The target was a RimJ/RimL family protein N-acetyltransferase from Rhizomicrobium.

Target sequence: MPISEVKIPHIETPRLILRGPRPEDFAPMLAMWQDPEVLTYFHSTGFSREDVWGRYLRIFGMWAVMGFGFFVVEDKASGAFAGVAGVFDTKRELDPPVPEGMPEAGWVLARAFHGKGYGTECMQAVFAWADEALNGPEIFCIMNPENQGSIRVAEKCGFAPWYICEHGGHPTKVMRRAPHGKPVTVA

Starting minibinder sequence: MEGETWTLKEIQEELYDYMKREGMSAGAVRALELVMAAILAVLPPEERERVEKELEEVRAKFERER

Modelled complex:
């Protein structure tokens, strides 16, 4: 099979579809990244249209190069864009760093999908896929230490606290997850 | 688990069509071309050469219709 093809899985959960991006996803993705409620725990008041276009295009690039990346998350009942979620490697500059090549997980949901268990639902499906497809690597995630919602999602997905790093001049919580749902021992 | 498979040609065609419909800037077009170039760089040489020709044809069509 030629490696010039990009294959992105299609995953269904009870309420969600996780899929590859489509051109029409850009507008709601931009709206999400410019929503102050979504950005509560980010150190930014919004991302430019140019920045979000780059993020959108990078979804294709990551899948093509790495064989993993972000999914677009779609609400099954309405067909609405619900967010982005996945496993990726953006070579984050963390101090102290994670081990080289360790994949990162992340999720960002549109405002309408907050506080209703959608984060946990989508990320449990992502990890079920990743554990099988990626030969079960250990995975990390980062968040603002005050972001209790994201911490709770991570904990429900089997992440345990690991350490506090500096990222972009800000204290940042790092959590790690062992594959196949096994809890990571907390020191 | 089922998936979607896209060729690089198909991705570029769809995104060019989208950018044309939305009146997006030359900068947005260059951002797409940068991502495509990054993907091409990891292809085997024979595959890269073939795909480069395909993508050039798509770009030439987009430029004529712009």
């Amino acid at each position: 099979m030629p490696i010039s093809e990009v294959k992105i899985p299609h995953i269904e959960t009870p309420r969600l579809i996780l899929r590859g991006p489509r051109p029409e996803d850009f507008a709601p993705m931009l709206a999400m990244w410019q929503d102050p409620e979504v950005l509560t725990y980010f150190h930014s008041t919004g991302f430019s249209r140019e920045d979000v276009w780059g993020r959108y295009l990078r979804i294709f690039g990551m899948w093509a190069v790495m064989g993993f990346g972000f999914f677009v998350v779609e609400d099954k009942a309405s067909g609405a864009f619900a967010g982005v979620a996945g496993v990726f490697d953006t070579k984050r500059e963390l101090d102290p760093p994670v081990p080289e090549g360790m994949p990162e997980a992340g999720w960002v949901l549109a405002r309408a999908f907050h506080g209703k268990g959608y984060g946990t639902e989508c990320m449990q499906a992502v990890f079920a896929w990743a554990d099988e497809a990626l030969n079960g690597p250990e995975i990390f995630c980062i968040m603002n230490p005050e972001n209790q919602g994201s911490i709770r999602v991570a904990e429900k997905c089997g992440f345990a606290p690991w350490y506090i790093c500096e990222h972009g001049g800000h204290p940042t919580k790092v959590m790690r997850r062992a594959p196949h749902g096994k809890p990571v021992t907390v020191a | 688990m089922e998936g979607e498979t896209w060729t690089l040609k198909e991705i570029q065609e769809e995104l060019y069509d989208y950018m044309k419909r939305e009146g997006m800037s030359a900068g947005a077009v260059r951002a797409l071309e940068l991502v495509m170039a990054a993907i091409l760089a990891v292809l085997p040489p024979e595959e890269r050469e073939r795909v480069e020709k395909e993508l050039e044809e798509v770009r030439a069509k987009f430029e004529r219709e712009r």

Every structure and every statement about binding here came from computation, and none was measured in an experiment.

The first variant changed Glu4 to Asn in the binder's strand, and its predicted affinity was higher than that of the starting design. Glu4 had formed a backbone hydrogen bond with target Ile8 and a salt bridge with target Arg22. Asn4 kept the backbone bond and gave up the salt bridge, so the charge pair was evidently dispensable, as exposed ones often are. The contacts did not explain why the shorter, neutral side chain did better. This variant became the best design so far.

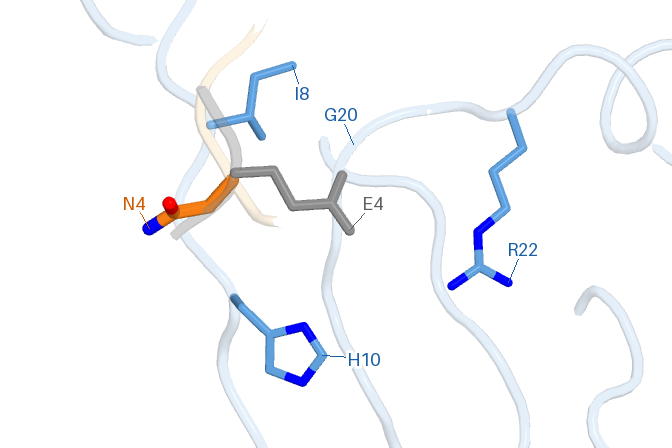
Binder Glu4 to Asn is shown near target Ile8, His10, Gly20 and Arg22, with the old side chain in gray, the new one in orange and target residues in blue. Each close-up shows one of several predicted models, with close polar atoms joined by dashes; the text goes by what most predictions agree on, which may be fewer bonds.

Glu14 to Met in the binder's first helix, together with Val42 to Asn in its second, was predicted to be helpful. Glu14 had only grazed target Pro23, whereas Met14 lay against both Pro23 and Phe60. A flexible, nonpolar side chain plausibly suited those rings better than a carboxylate did. Binder Val42 had been at the fringe of target Ile3 and Val65, and Asn42 settled against Val65. Both positions gained packing, so neither could take the credit alone, and both mutations were carried forward.

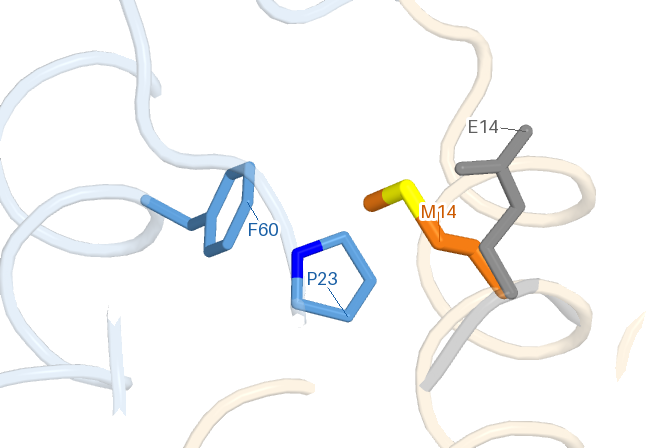
Binder Glu14 to Met is shown with target Pro23 and Phe60.

Changing binder Leu8 to Met in the first helix and Ala31 to Met in the second lowered predicted affinity relative to the best design so far. Leu8 had made a backbone hydrogen bond with target Ser4, but Met8 only brushed that residue. Met31 reached target Trp53, Gly54 and Leu57, where the alanine had made little contact. The lost hydrogen bond may have outweighed the new packing, or the longer side chain at 31 may have crowded the target helix. Neither mutation was kept.

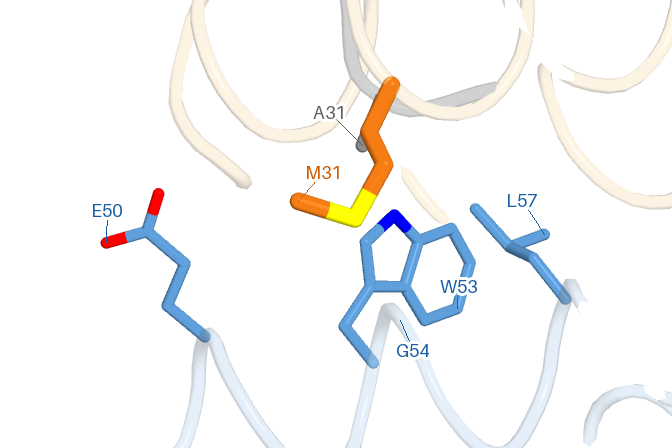
Binder Ala31 to Met is shown with target Glu50, Trp53, Gly54 and Leu57.

The next variant combined Thr7 to Ala, in the binder's strand, with Leu15 to Trp, in its first helix, and was predicted to be very harmful. The binder could no longer be placed reliably on the target, so there were no new contacts to read. Thr7 had been only marginally in touch with target Ser4 and Glu5, while Leu15 had nestled among target Pro23, Tyr56 and Phe60. A rigid indole too large for that space seemed the likelier cause, although the threonine may also have helped to start the binder's helix. The pair was discarded.

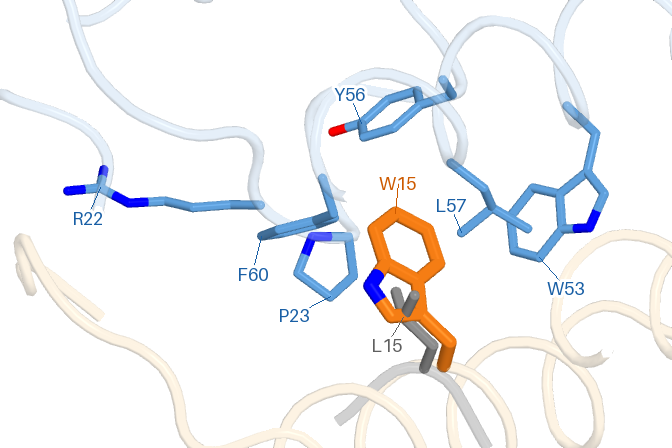
Binder Leu15 to Trp is shown with target Arg22, Pro23, Trp53, Tyr56, Leu57 and Phe60.

Predicted affinity was also far lower with binder Ile11 to Val in the first helix and Ala28 to Trp in the second, and the model settled on no trustworthy complex. Ile11 had bridged target Val6 and Phe60, a job that valine, one carbon shorter, might have done less well. Ala28 had sat against target Trp53 and accepted a hydrogen bond from it through the backbone. Such a close approach probably left little room for a tryptophan. Either mutation could have contributed, and both were dropped.

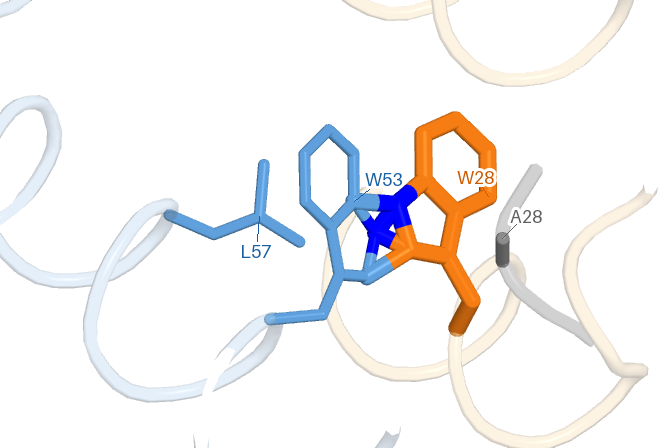
Binder Ala28 to Trp is shown with target Trp53 and Leu57.

Glu2 to Phe, in the binder's N-terminal loop, came with Met14 to Gln, and the pair was predicted to be harmful. Position 2 had no lasting contact with the target as either residue. Gln14 lost the methionine's contact with target Phe60 and retained only a light touch on Pro23. Glutamine is about as long as methionine, so the change hinted that nonpolar character mattered here more than reach, though an effect of Phe2 could not be excluded. The best design so far kept Glu2 and Met14.

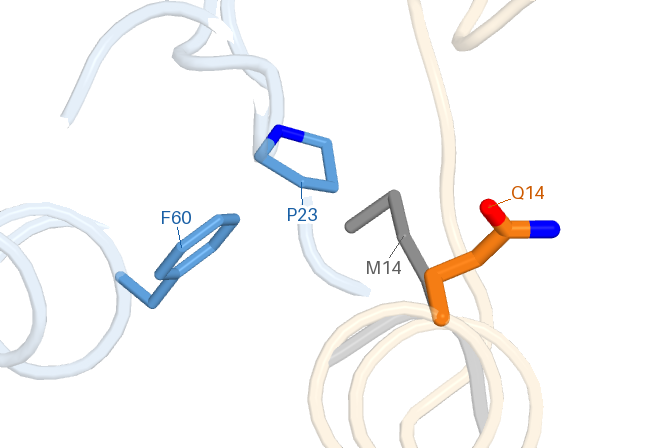
Binder Met14 to Gln is shown with target Pro23 and Phe60.

A variant with binder Leu8 to Trp and Ala28 to Ile had much lower predicted affinity, and its position on the target was uncertain. Both mutations added bulk where the binder's backbone had come close enough to hydrogen bond with the target, at target Ser4 for Leu8 and at target Trp53 for Ala28. Isoleucine also branches right beside the backbone, which makes it hard to accommodate at a tight helix contact. Crowding at either site was a reasonable guess, and the variant was set aside.

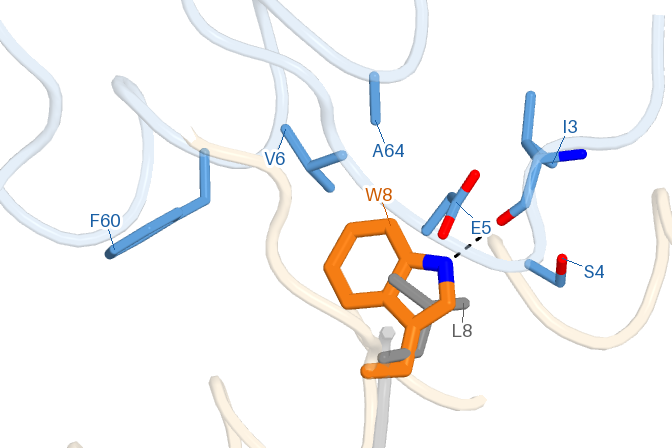
Binder Leu8 to Trp is shown with target Ile3, Ser4, Glu5, Val6, Phe60 and Ala64.

On its own, binder Ala28 to His was predicted to be harmful. His28 preserved both the backbone hydrogen bond and the packing with target Trp53, so no lost contact accounted for the result. Histidine favors a helix less than alanine does, and its polar ring may have been costly to fit beside the target. Taken with the tryptophan and isoleucine variants, this suggested that position 28 was best left small. Ala28 stayed.

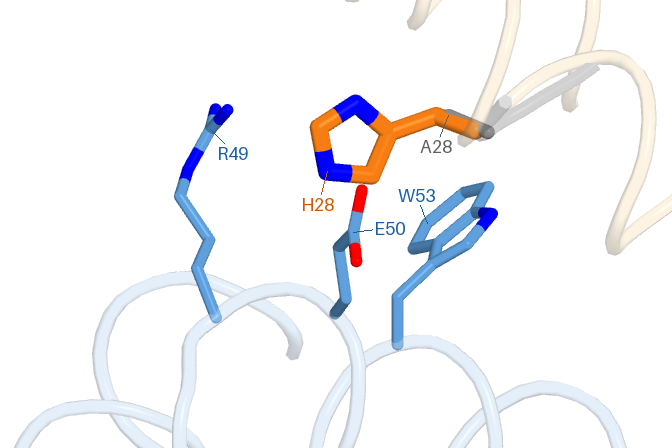
Binder Ala28 to His is shown with target Arg49, Glu50 and Trp53.

When binder Leu8 to Met was paired with Leu32 to Pro in the second helix, predicted affinity fell sharply and no dependable binding mode emerged. Leu32 had rested on target Leu57. Proline would have shortened that side chain and removed a backbone hydrogen bond donor from the helix that faced target Trp53 and Leu57. Met8 had already appeared in a variant that still docked, which made the proline the stronger suspect. Neither mutation went forward.

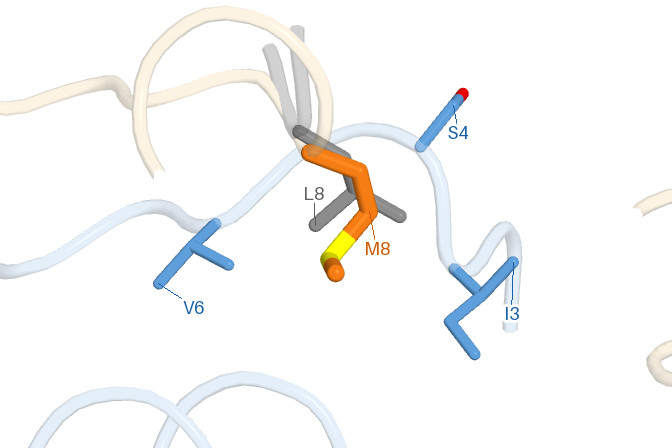
Binder Leu8 to Met is shown with target Ile3, Ser4 and Val6.

Gly3 to Trp in the binder's strand and Leu15 to Met in its first helix together raised predicted affinity. Gly3, lacking a side chain, had merely skirted target Ile8, Pro9 and His10. Trp3 spread over target Lys7, Ile8 and Pro9, and a broad ring is well suited to covering a proline and the nonpolar stem of a lysine. Met15 stayed against target Pro23 and Tyr56 but traded Phe60 for Leu57.

Elsewhere, binder Glu2 gained packing and a backbone hydrogen bond with target His10, and binder Trp6 gained packing with target Val6, while binder Met14 lost touch with target Phe60. The pattern suggested a better seated strand, although the two mutations' shares could not be separated. This variant became the best design so far.

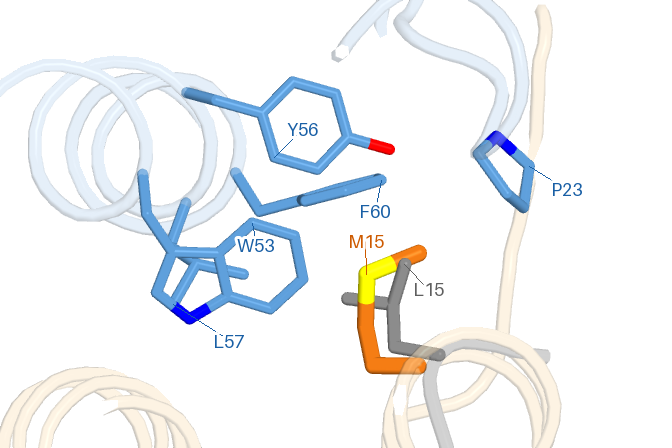
Binder Leu15 to Met is shown with target Pro23, Trp53, Tyr56, Leu57 and Phe60.

Binder Leu43 to Ala and Pro44 to Gly, both in the loop after the second helix, were predicted to be harmful. Leu43 had covered target Ile3 and Ser4, and alanine scarcely reached Ile3. Position 44 stayed clear of the target, but glycine may have loosened the loop. Binder Val35 and Asn42 also lost their contacts with target Arg58 and Val65, respectively. New contacts from binder Leu8, Met24 and Glu47 apparently did not compensate, and the original loop was retained.

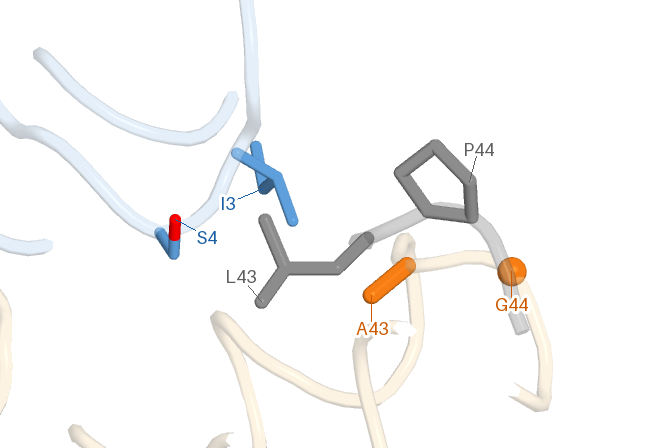
Binder Leu43 to Ala and Pro44 to Gly are shown with target Ile3 and Ser4.

Predicted affinity was essentially unchanged by Trp3 to Tyr and Asn4 to Glu in the binder's strand. Tyr3 covered target Lys7, Ile8 and Pro9 as the tryptophan had, and added a hydrogen bond to target Trp129. Glu4 kept the asparagine's hydrogen bonds to the backbone of target Ile8 and Gly20, touched His10 and restored the salt bridge with Arg22. Binder Met14 regained target Phe60, while binder Trp6 lost its packing with target Val6. Since Glu4 had earlier done worse than asparagine, a gain from tyrosine may have offset a loss at position 4, or both may have been neutral here. Trp3 and Asn4 remained.

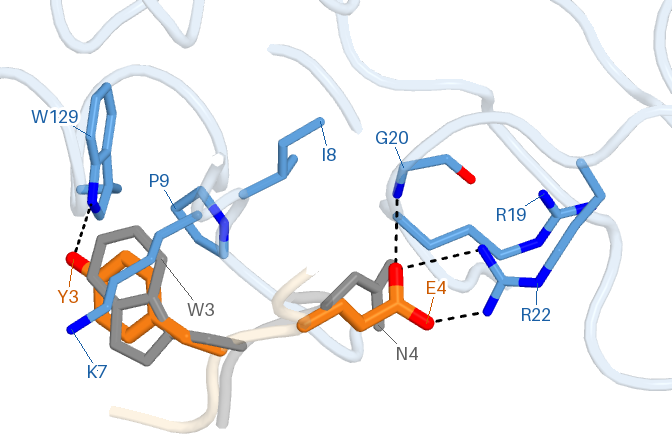
Binder Asn4 to Glu and Trp3 to Tyr are shown with target Lys7, Ile8, Pro9, Arg19, Gly20, Arg22 and Trp129.

Glu33 to Asp in the binder's second helix and Glu47 to Leu in its third were predicted to be harmless, with no clear gain. Neither residue at position 33 engaged the target. In the best design so far, Glu47 had only a faint contact with target Ser4, and Leu47 had no persistent one. With so little at stake at either site, the neutral result was unsurprising, and the mutations were not adopted.

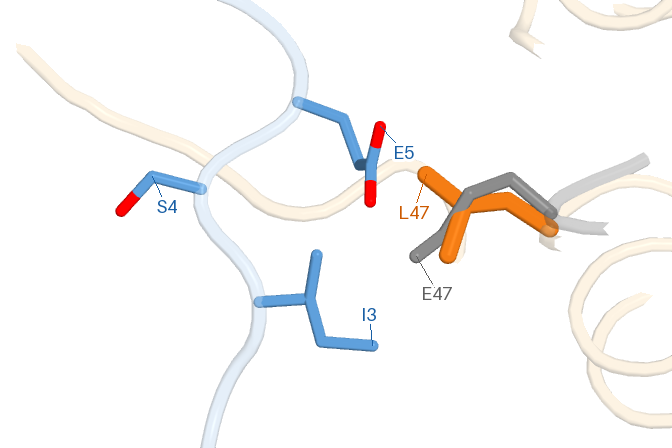
Binder Glu47 to Leu is shown with target Ile3, Ser4 and Glu5.

Combining binder Trp3 to Asp with Ala28 to His gave far lower predicted affinity. Asp3 left the target's Lys7, Ile8 and Pro9 surface and formed a salt bridge with target Arg22 instead. Along the binder's strand, Asn4 lost its hydrogen bond to target Gly20, and Thr5 and Trp6 lost their packing with target Lys7 and Val6, respectively. His28 kept the contacts with target Trp53 and also reached Glu50, but it had already been unfavorable alone. The new salt bridge seemed a poor exchange for the strand's packing, and both mutations were rejected.

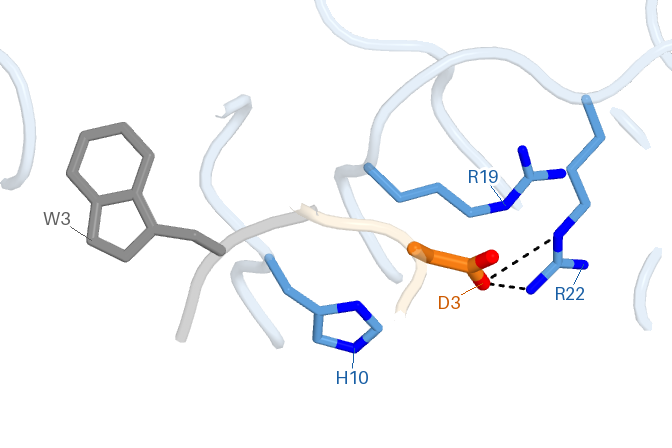
Binder Trp3 to Asp is shown near target His10, Arg19 and Arg22, with the old binder laid onto the new pose.

Binder Trp3 to Asp with Glu47 to Leu was predicted to be strongly harmful. This time Asp3 found no stable partner on the target, and Leu47 only skimmed target Pro2, Ile3 and Ser4. Binder Glu2 lost its hold on target His10, and binder Asn4 lost its bond to target Gly20, although binder Met14 recovered target Phe60. Because Leu47 had been tolerated in the earlier pair, suspicion fell mainly on the aspartate. The best design so far was unchanged.

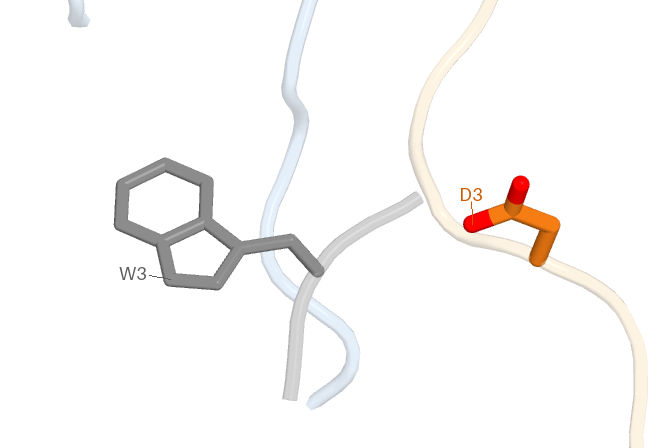
Binder Trp3 to Asp is shown with the old binder laid onto the new pose and no target residue close enough to draw.

A large drop in predicted affinity also followed binder Trp3 to Asp with Pro44 to Gly. Neither new residue made a sustained contact with the target. The links from binder Glu2 to target His10 and from binder Asn4 to target Gly20 again disappeared. Binder Met14 picked up target Phe60 and binder Glu47 hydrogen bonded to target Ser4, but these gains apparently could not make up for the loosened N-terminal segment. This pair was dropped as well.

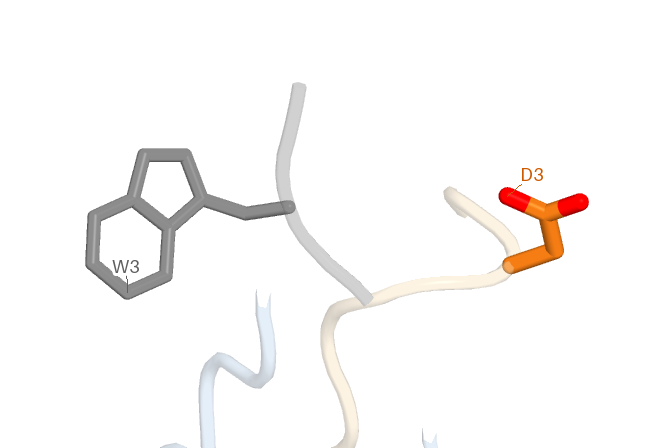
Binder Trp3 to Asp is shown after laying the old binder onto the new pose, with no target residue in drawing range.

Binder Trp3 to Asp alone was predicted to be harmful, though less severely than in the three combinations. The small, charged side chain replaced none of the tryptophan's packing with target Lys7, Ile8 and Pro9. Binder Asn4, Trp6 and Val35 lost interactions with target Gly20, Val6 and Arg58, respectively, while binder Met14 regained target Phe60. This variant isolated position 3 and supported the idea that a ring there helped to seat the strand. It also implied that the accompanying mutations had added to the earlier losses, though the contacts did not clearly show how. Trp3 was kept.

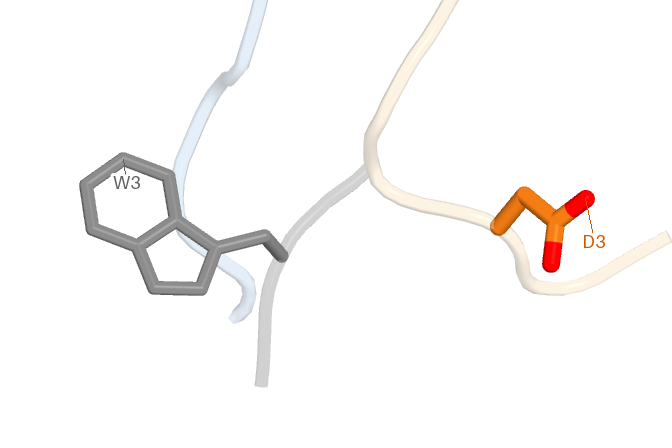
The single binder mutation Trp3 to Asp is shown with the old binder laid onto the new pose and no target residue near enough to appear.

Arg21 to Asn, in the binder's first helix, lowered predicted affinity. Arg21 had formed a salt bridge with target Glu24 in the starting design, but it had no consistent target contact in the best design so far, and neither did Asn21. The contacts therefore offered no explanation. Weaker long-range attraction to the glutamate was one possibility, and asparagine's poor helix propensity was another. Arg21 was retained.

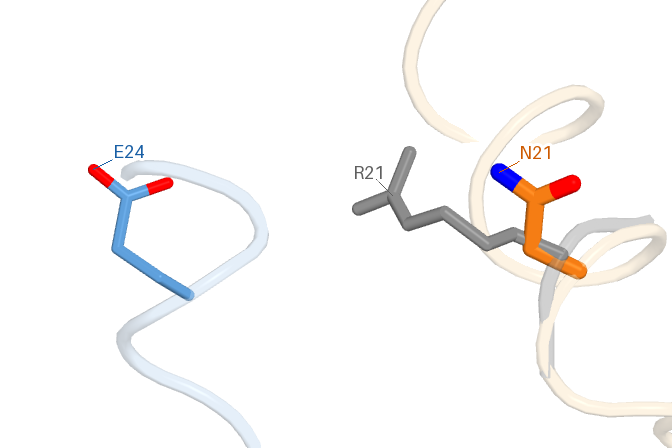
Binder Arg21 to Asn is shown with target Glu24.

The best design overall carried Gly3 to Trp, Glu4 to Asn, Glu14 to Met, Leu15 to Met and Val42 to Asn. Its predicted affinity was far higher than that of the starting design, and its interface was modelled with confidence.

Final minibinder sequence: MEWNTWTLKEIQEMMYDYMKREGMSAGAVRALELVMAAILANLPPEERERVEKELEEVRAKFERER

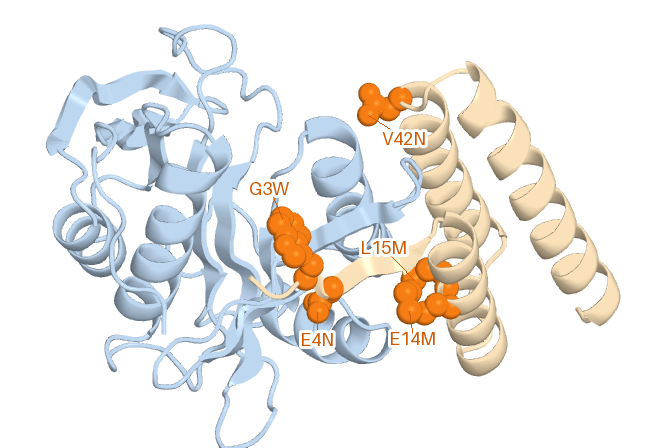
The whole final complex is shown with the target in pale blue, the binder in pale orange and the side chains that differ from the start as orange spheres.

Overall, the predictions favored a binder that gripped the target's N-terminal strand and an adjoining, largely nonpolar surface. Along the strand, binder Glu2, Asn4 and Trp6 made backbone hydrogen bonds with target His10, Ile8 and Val6, respectively, and the Trp6 ring reached target Val6, Ile8, Gly20 and Phe60. Position 3 did best with an aromatic ring over target Lys7, Ile8 and Pro9, either tryptophan or, in one paired variant, tyrosine. Asparagine was sufficient at position 4.

On the binder's helices, the predictions favored medium-sized nonpolar side chains: Ile11 against target Val6 and Phe60, Met14 against target Pro23, and Met15 against target Pro23, Tyr56 and Leu57. Binder Tyr18, Met19, Met24 and Ala28 surrounded target Trp53, with alanine preferred to every larger residue tried at 28. Binder Leu32, Val35, Ile39 and Asn42 followed the target helix from Leu57 to Val65, and binder Leu43 covered target Ile3 and Ser4. Several of these positions were never varied, so their roles rested on modelled contacts alone. Binder positions 33 and 47 appeared more forgiving.

The clearest binder mutations to avoid, each predicted to be harmful by itself, were aspartate at 3, histidine at 28 and asparagine at 21. Paired variants also warned against tryptophan at 8, 15 or 28, proline at 32, glutamine at 14, and trimming Ile11 or the Leu43 and Pro44 loop. No variant that added a salt bridge to target Arg22 improved predicted affinity, and the predictions leaned toward close nonpolar packing around an intact strand pairing.